Engineer: How does this 64-residue minibinder sit on its target, a predicted acetyltransferase from Enterobacteriaceae?

Target: MCWSVRGEIIATGAYKPYDQQTAEIKRIWTKSTLRKQGLAGRVVRELERLALQAGYSRIYLTTGFRQPEAVRLYLSEGYDPQFSLEVDPETFSQPPHDGRLRFTKILALESLSKTA

Starting binder: QHSVTFRFIRPPDDGGIGLVYVTVTLSNGERMVFLFIVRRDDDDDDDAALFALILRFIRRALAQ

The predicted pose of the binder on its target:
Amino acid sequence: MCWSVRGEIIATGAYKPYDQQTAEIKRIWTKSTLRKQGLAGRVVRELERLALQAGYSRIYLTTGFRQPEAVRLYLSEGYDPQFSLEVDPETFSQPPHDGRLRFTKILALESLSKTA
Amino acid sequence: QHSVTFRFIRPPDDGGIGLVYVTVTLSNGERMVFLFIVRRDDDDDDDAALFALILRFIRRALAQ
């Protein structure tokens, strides 16, 4: 058996069209032994750049209500929560909620205009 | 039933960390863009093994 992997996937993410202006980010994953090393943030930022280059101006995404690290990540990346941060997350598991926390973000060319 | 196009945007650097972008055109015409962060500890002759891992991941993600 080969002992070491010659190449391995350590983080993933994807986007697909949501509407003409919005890409939906999904499938964010990082290798469990490498968590808390900023990999998820790198994935999110790269997907934002790719979506912007493809002509999208907005990102939509969801995460489960029991994913506090994901919530922290999206807030730190400038996402706007479509739910109250002051409500106990467990509230979102009960009707009329469906257990999903929704976020949006308006994409901008800030990296291109950072010094302008 | 899906078509897959690979594109390397950034080869591995000092840490062996690279980015691989893959566009998948689904049978319904919808296009998904996958991003993979990969770690490699060897030279470039192992690209086929890496691509096989990426394809397996994509197949599992799409089969759900």
């Amino acid at each position: 058996m080969c002992w070491s992997v010659r190449g391995e996937i350590i983080a993933t993410g994807a986007y697909k069209p949501y509407d003409q202006q919005t890409a939906e980010i999904k499938r964010i994953w990082t290798k469990s032994t490498l968590r808390k090393q900023g990999l998820a943030g790198r994935v999110v930022r790269e997907l934002e750049r790719l979506a912007l280059q493809a002509g999208y101006s907005r990102i939509y995404l969801t995460t489960g209500f029991r994913q506090p690290e994901a919530v922290r990540l999206y807030l730190s990346e400038g996402y706007d929560p479509q739910f109250s941060l002051e409500v106990d997350p467990e509230t979102f598991s009960q009707p009329p909620h469906d257990g999903r926390l929704r976020f949006t973000k308006i994409l901008a060319l800030e990296s291109l205009s950072k010094t302008a | 039933q899906h078509s897959v196009t690979f594109r390397f945007i950034r080869p591995p650097d000092d840490g062996g960390i690279g980015l691989v972008y893959v566009t998948v055109t689904l049978s319904n015409g919808e296009r998904m863009v996958f991003l993979f962060i990969v770690r490699r500890d060897d030279d470039d002759d192992d690209d086929a093994a890496l691509f096989a891992l990426i394809l397996r991941f994509i197949r599992r993600a799409l089969a759900q």

Analyst: Every structure and effect here comes from a computed model of the interface, not from measurement. The binder's third strand, from Val33 to Arg39, pairs backbone to backbone with the target strand running from Glu8 to Tyr15. On one face, binder Leu35 and Ile37 reach a target helix around Val43, while Leu19 and Tyr21 of the binder's second strand meet target Glu46. On the other, binder Phe36 and Val38 join Ile54 and Phe57 of the binder's helix to cover target Ile9 and Thr12.

Engineer: What does D45V do in the first round?

Analyst: Computed binding is unchanged. Binder Asp45 sits in a loop with no steady partner. Valine reaches target Arg6, but the added contact brings no clear benefit, so the starting design remains the current lead.

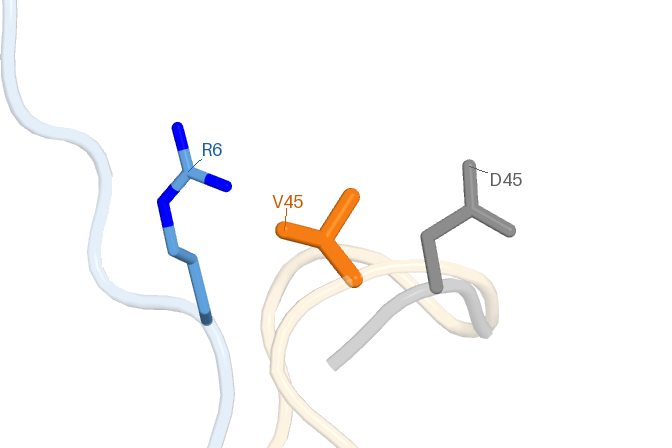
D45V near target Arg6, with the old binder overlaid on the new pose, the old side chain gray, the new one orange and target residues blue. Each close-up shows one of several predicted models, with close polar atoms joined by dashes; some don't hold up in repeat predictions, and the text doesn't count them.

Engineer: And V38I, on the pairing strand?

Analyst: It performs about the same in silico and is not kept. Either side chain rests against target Ile9, so the extra carbon finds no new partner. Elsewhere, binder Tyr21 loses its hydrogen bond to target Glu46.

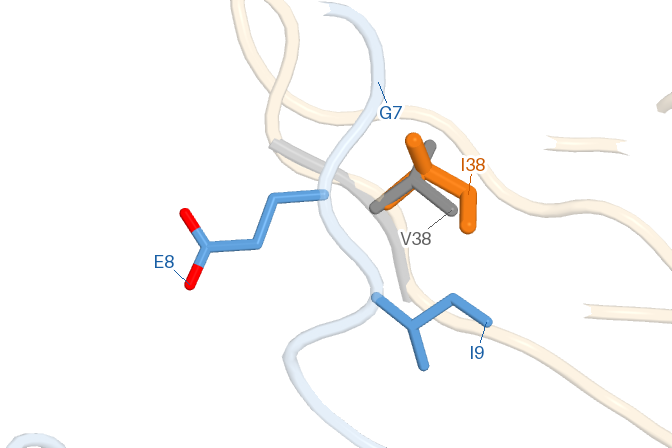
V38I beside target Gly7, Glu8 and Ile9.

Engineer: What about Q64E, at the binder's C-terminus?

Analyst: The swap is expected neither to help nor to hurt. A hydrogen bond to target Arg27 becomes a salt bridge with some packing. A charge pair at a chain end may be too mobile to add much.

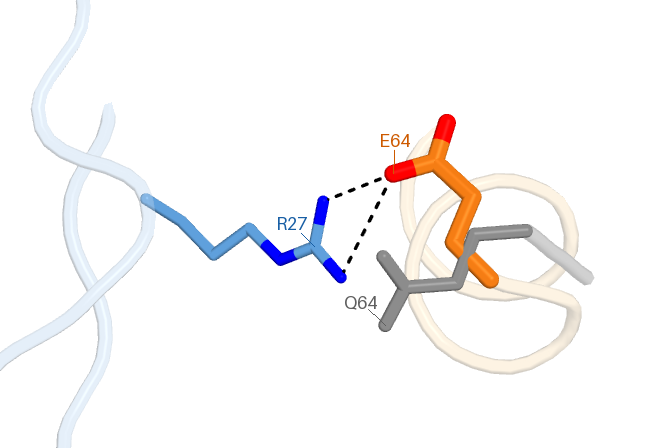
Q64E with target Arg27.

Engineer: How does Y21M/L35K/F57L fare?

Analyst: Computed binding drops sharply, and the binder can no longer be placed reliably. In the current lead, Tyr21 hydrogen-bonds to target Glu46, Leu35 nestles against target Val43, Glu46 and Leu47, and Phe57 covers target Thr12. Putting lysine's charge in that largely greasy site is a plausible cause, though the three swaps cannot be separated.

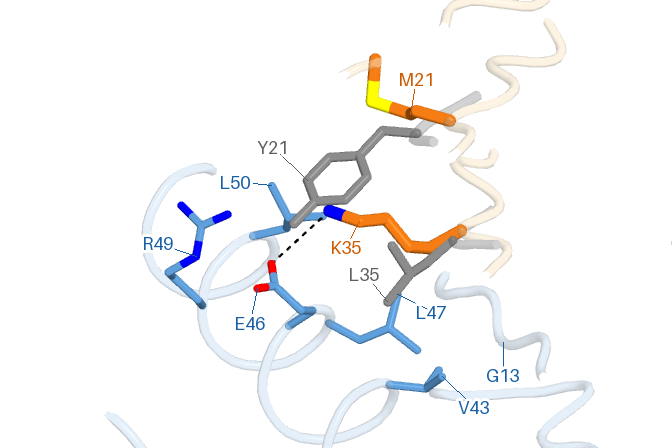
L35K and Y21M among target Gly13, Val43, Glu46, Leu47 and Leu50.

Engineer: What happens with I54S, in the binder's helix?

Analyst: It underperforms in silico. Isoleucine lies against target Ile9, which serine only grazes. Binder Val38 also slips from target Ile9 toward Gly7. The small polar side chain probably leaves that hydrophobic spot poorly covered.

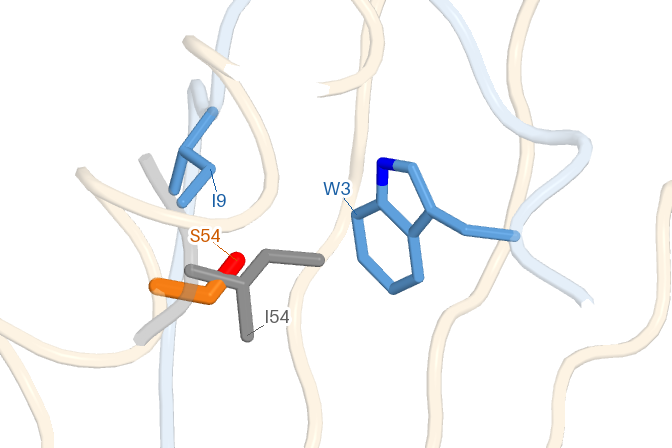
I54S with target Trp3 and Ile9.

Engineer: And R31V/R39L/D42G?

Analyst: Computed binding holds level. Binder position 31 is marginal to the interface either way. Leucine at 39 gives up the salt bridge to target Glu8 but keeps the backbone bond, and glycine at 42 drops the salt bridge to target Arg6. Both charge pairs look dispensable.

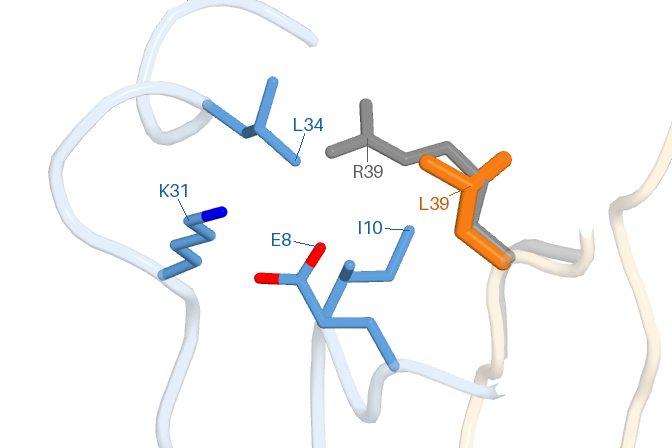
R39L near target Glu8, Ile10, Lys31 and Leu34.

Engineer: What does V33L do?

Analyst: It makes no real difference to predicted binding. Leucine keeps the backbone bond and packing with target Tyr15 and extends to target Leu50. This end of the binder's strand accepts the extra bulk without rewarding it.

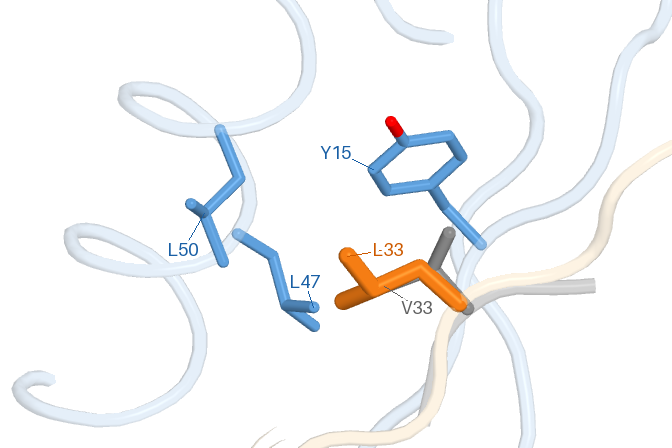
V33L with target Tyr15, Leu47 and Leu50.

Engineer: How about V33P/F34N/L53W?

Analyst: That set is expected to hurt. Binder Pro33 and Asn34 still meet target Tyr15 and Ala14, and binder Trp53 gains target Ile9 and Thr12. However, binder Leu35 loses target Leu47, and binder Val38 loses target Ile9. Proline and asparagine are both poor strand formers and may distort the pairing strand, but no swap is isolated.

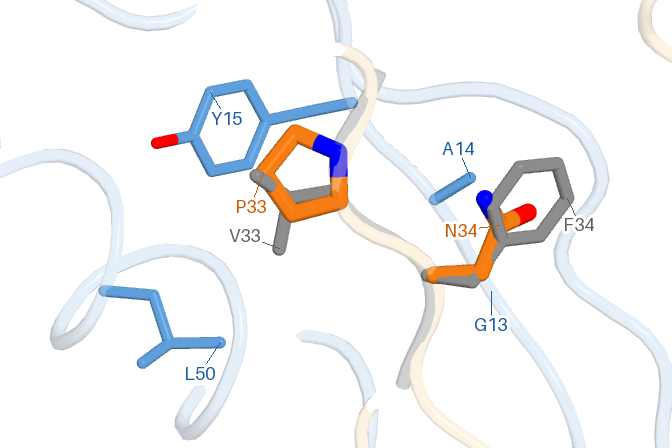
V33P and F34N beside target Gly13, Ala14, Tyr15 and Leu50.

Engineer: What comes of V33W/I37L/D46E?

Analyst: It ties with the current lead in silico. Binder Trp33 adds contact with target Pro17, and binder Leu37 with target Arg42, both keeping their backbone bonds. Loop position 46 stays clear of the target. Both strand positions seem to tolerate other hydrophobic shapes.

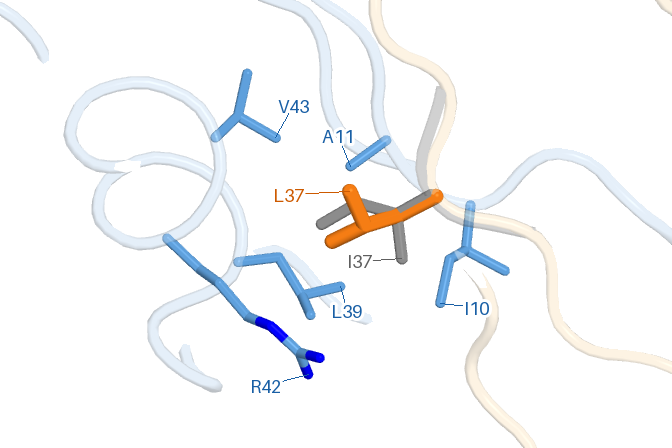
I37L among target Ile10, Ala11, Leu39, Arg42 and Val43.

Engineer: And E30R/F34Y/F36R?

Analyst: It underperforms badly in silico, leaving no trustworthy placement of the binder. Before the swaps, binder Glu30 is peripheral, Phe34 lies on target Ala14, and Phe36 covers target Ile9 and Thr12. Arginine at 36 would put a charge into that hydrophobic cluster, which makes it the likeliest culprit, though the other swaps may contribute.

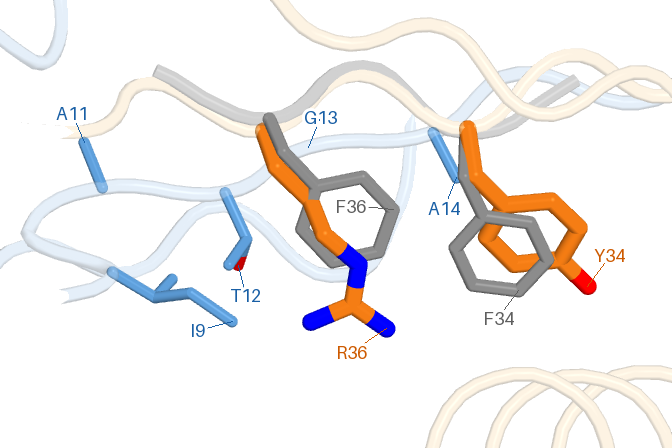
F36R and F34Y with target Ile9, Thr12 and Ala14.

Engineer: What does D42E do?

Analyst: Computed binding stays where it is. Binder Asp42 forms a salt bridge with target Arg6, while the longer glutamate holds no steady contact. Again, this loop's charge pair appears to matter little.

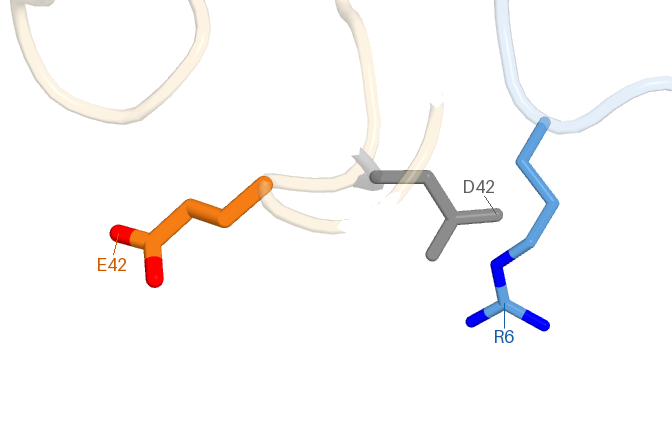
D42E near target Arg6.

Engineer: And Q64N?

Analyst: No effect on binding is expected. The shorter amide loses the hydrogen bond to target Arg27. Together with Q64E, this suggests that the binder's last residue carries little of the interface.

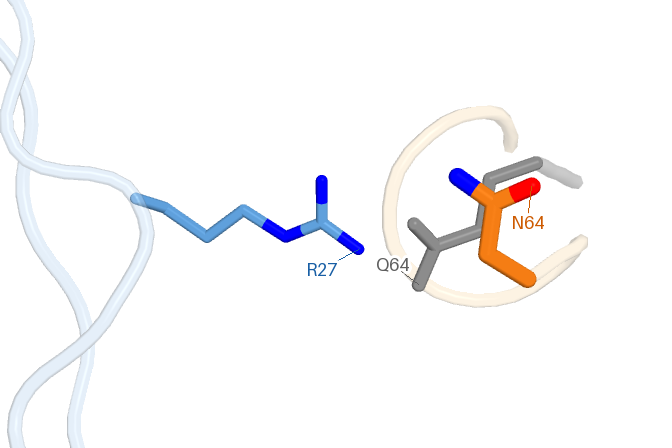
Q64N near target Arg27.

Engineer: How does F34K/R39N/L53N compare?

Analyst: It comes out about even in silico, but in a different pose. Binder position 34 moves from target Ala14 to Ile9 and Thr12. Binder Asn39 leaves target Glu8 and Ile10 for Trp3, and binder Asn53 settles on target Gly7. The tie therefore says little about how these swaps suit the original arrangement.

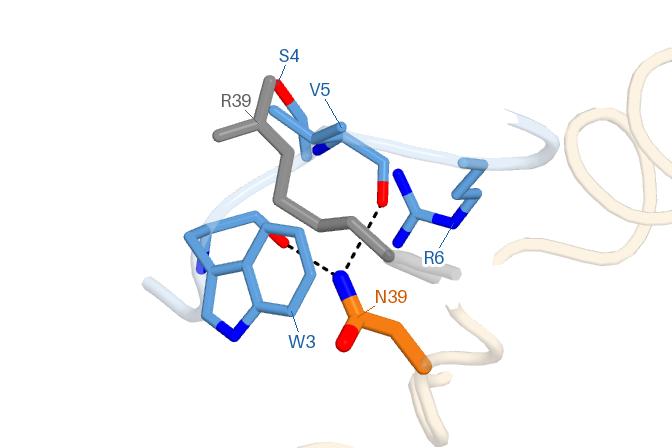
R39N with target Trp3, Ser4, Val5 and Arg6, the old binder overlaid on the new pose.

Engineer: What about R10L?

Analyst: Predicted binding does not shift. This binder loop position makes no lasting contact with the target as either arginine or leucine. The starting design is still the current lead.

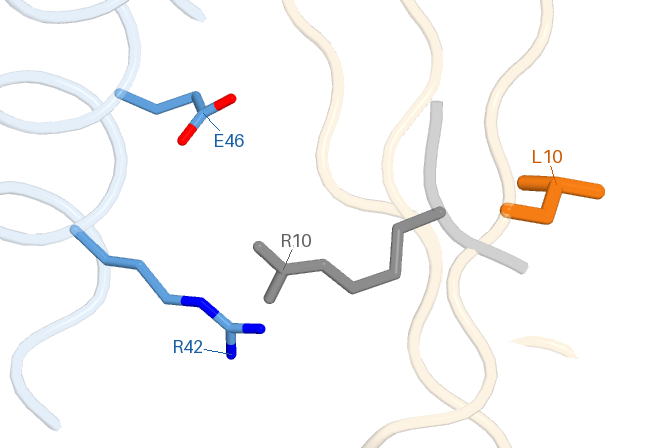
R10L with target Arg42 and Glu46.

Engineer: What does the round with S27P/L35V/L55R give?

Analyst: Computed binding goes up, and all three swaps enter the current lead. Only position 35 touches the target. Valine keeps the backbone bond to target Gly13 and adds one to target Thr12, still meeting target Glu46 and Leu47 but here not Val43. Elsewhere, binder Leu53 gains packing with target Glu8, and binder Ala61 loses it with target Arg27. Valine's preference for strands may improve the pairing, but binder Pro27 in a loop and Arg55 in the helix could act through the fold, so the credit belongs to the set.

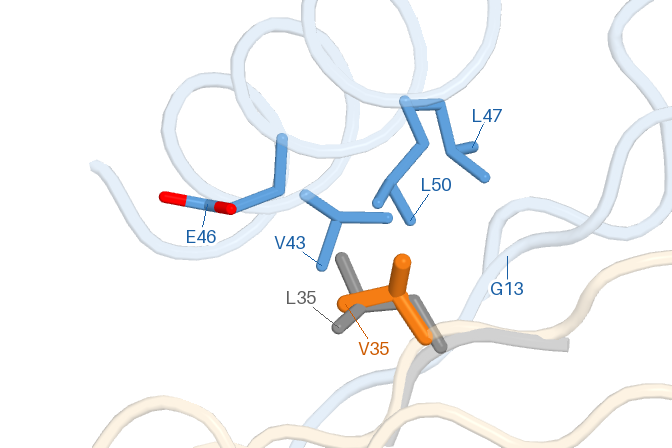
L35V among target Gly13, Val43, Glu46, Leu47 and Leu50.

Engineer: On that background, what does R39T do?

Analyst: It matches the current lead in silico and is not kept. Threonine retains the backbone bond to target Glu8 and the packing against target Ile10. It sheds both the salt bridge to target Glu8 and a positive charge near target Lys31, changes that may offset each other.

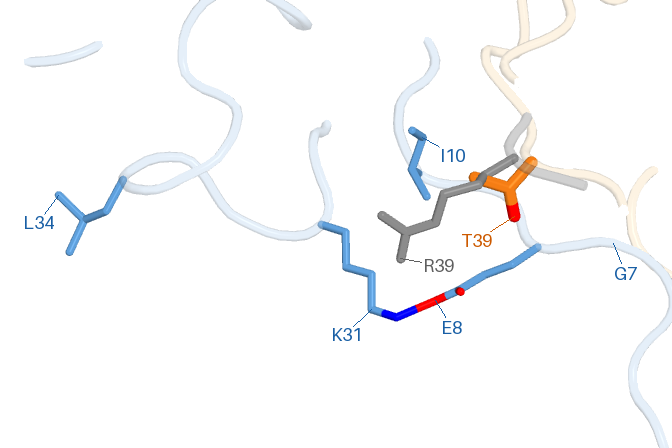
R39T near target Glu8, Ile10 and Lys31.

Engineer: And I37F/R39E/D41L?

Analyst: Computed binding is essentially flat, so the current lead stands. Binder Phe37 keeps the backbone bonds and most of the packing, but loses target Leu39, which isoleucine reaches in the current lead. Binder Glu39 keeps its backbone bond while placing a like charge near target Glu8, and binder Leu41 lets go of target Arg6.

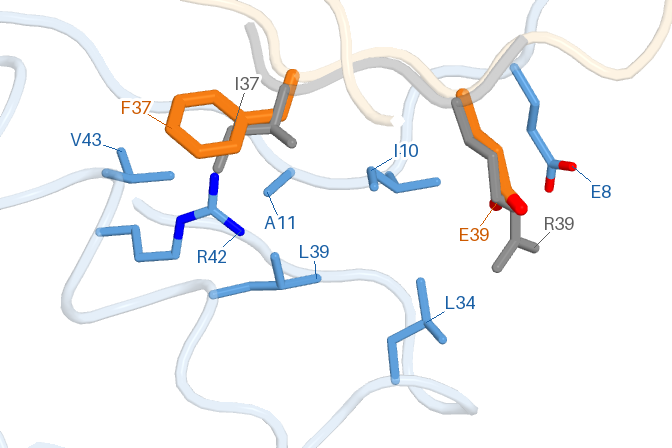
I37F and R39E with target Glu8, Ile10, Ala11, Leu39, Arg42 and Val43.

Engineer: How about I17Q/D46N/F57Y?

Analyst: The trio is expected to be neutral and is not carried forward. Binder Gln17 gains a hydrogen bond to target Arg42, binder Tyr57 gains one to target Thr12, and position 46 stays out of contact. Meanwhile, binder Val35 loses its bond to target Thr12. New polar bonds may do little more than replace bonds to water.

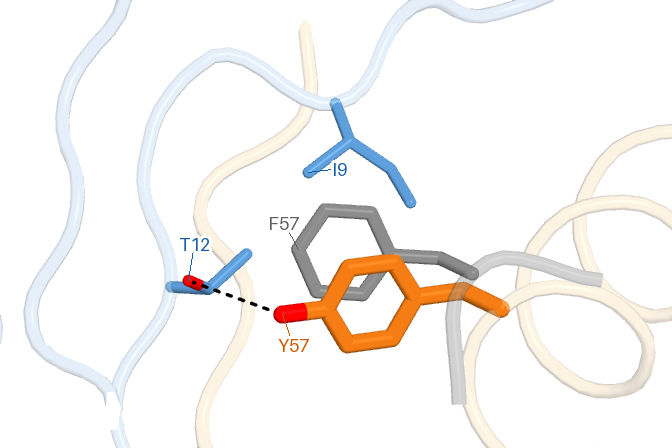
F57Y beside target Ile9 and Thr12.

Engineer: What does R39E do alone?

Analyst: It outperforms the current lead in silico and is kept. The backbone bond to target Glu8 and the packing against target Ile10 persist, yet the salt bridge becomes a pair of like charges, so the contacts do not readily explain the gain. A negative charge may suit nearby target Lys31, though no salt bridge to it appears. Simply removing arginine seems insufficient, since threonine is neutral. In the earlier combination, I37F or D41L may mask the benefit.

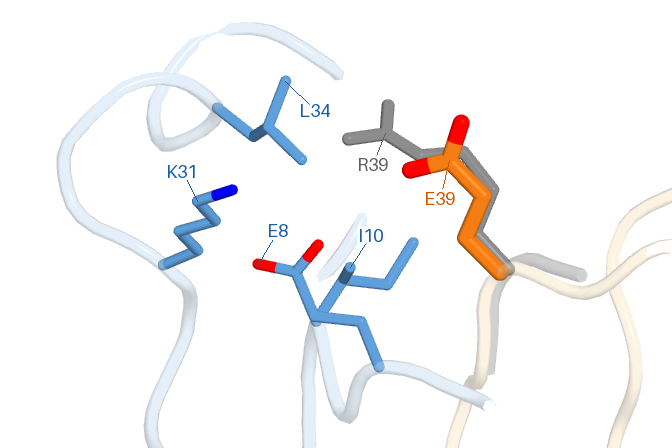
R39E near target Glu8, Ile10, Lys31 and Leu34.

Engineer: Which design is best overall?

Analyst: The one carrying S27P/L35V/R39E/L55R, which far outperforms the start in silico and has a confidently predicted interface.

Final binder: QHSVTFRFIRPPDDGGIGLVYVTVTLPNGERMVFVFIVERDDDDDDDAALFALIRRFIRRALAQ

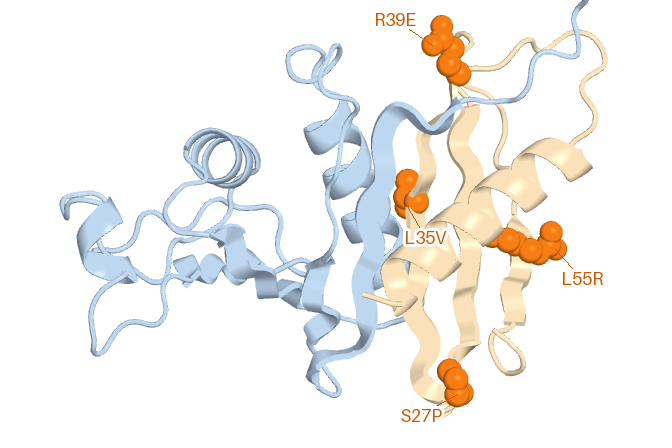
The whole final complex, with the target pale blue, the binder pale orange and the side chains that differ from the start as orange spheres.

Engineer: So what does this target want from a binder?

Analyst: The predictions favor a strand whose positions 33, 35, 37 and 39 make backbone bonds along target Glu8 to Tyr15, with hydrophobic cover on both faces. Toward the target helix, that means valine at binder 35, as in the best design, and a nonpolar residue at 37, where isoleucine, leucine and phenylalanine all appear to fit. Binder position 33 accepts valine, leucine or tryptophan. On the other face, the predictions favor keeping binder Phe36, valine or isoleucine at 38, Ile54 and an aromatic ring at 57 around target Ile9 and Thr12. At binder 39 they prefer glutamate to arginine or threonine.

They disfavor a small polar residue at binder 54. With less certainty, because those swaps come in groups, they also disfavor positive charges at 35 or 36 and poor strand formers at 33 and 34. Salt bridges and hydrogen bonds from the binder's loops or C-terminus come and go with little effect on computed binding.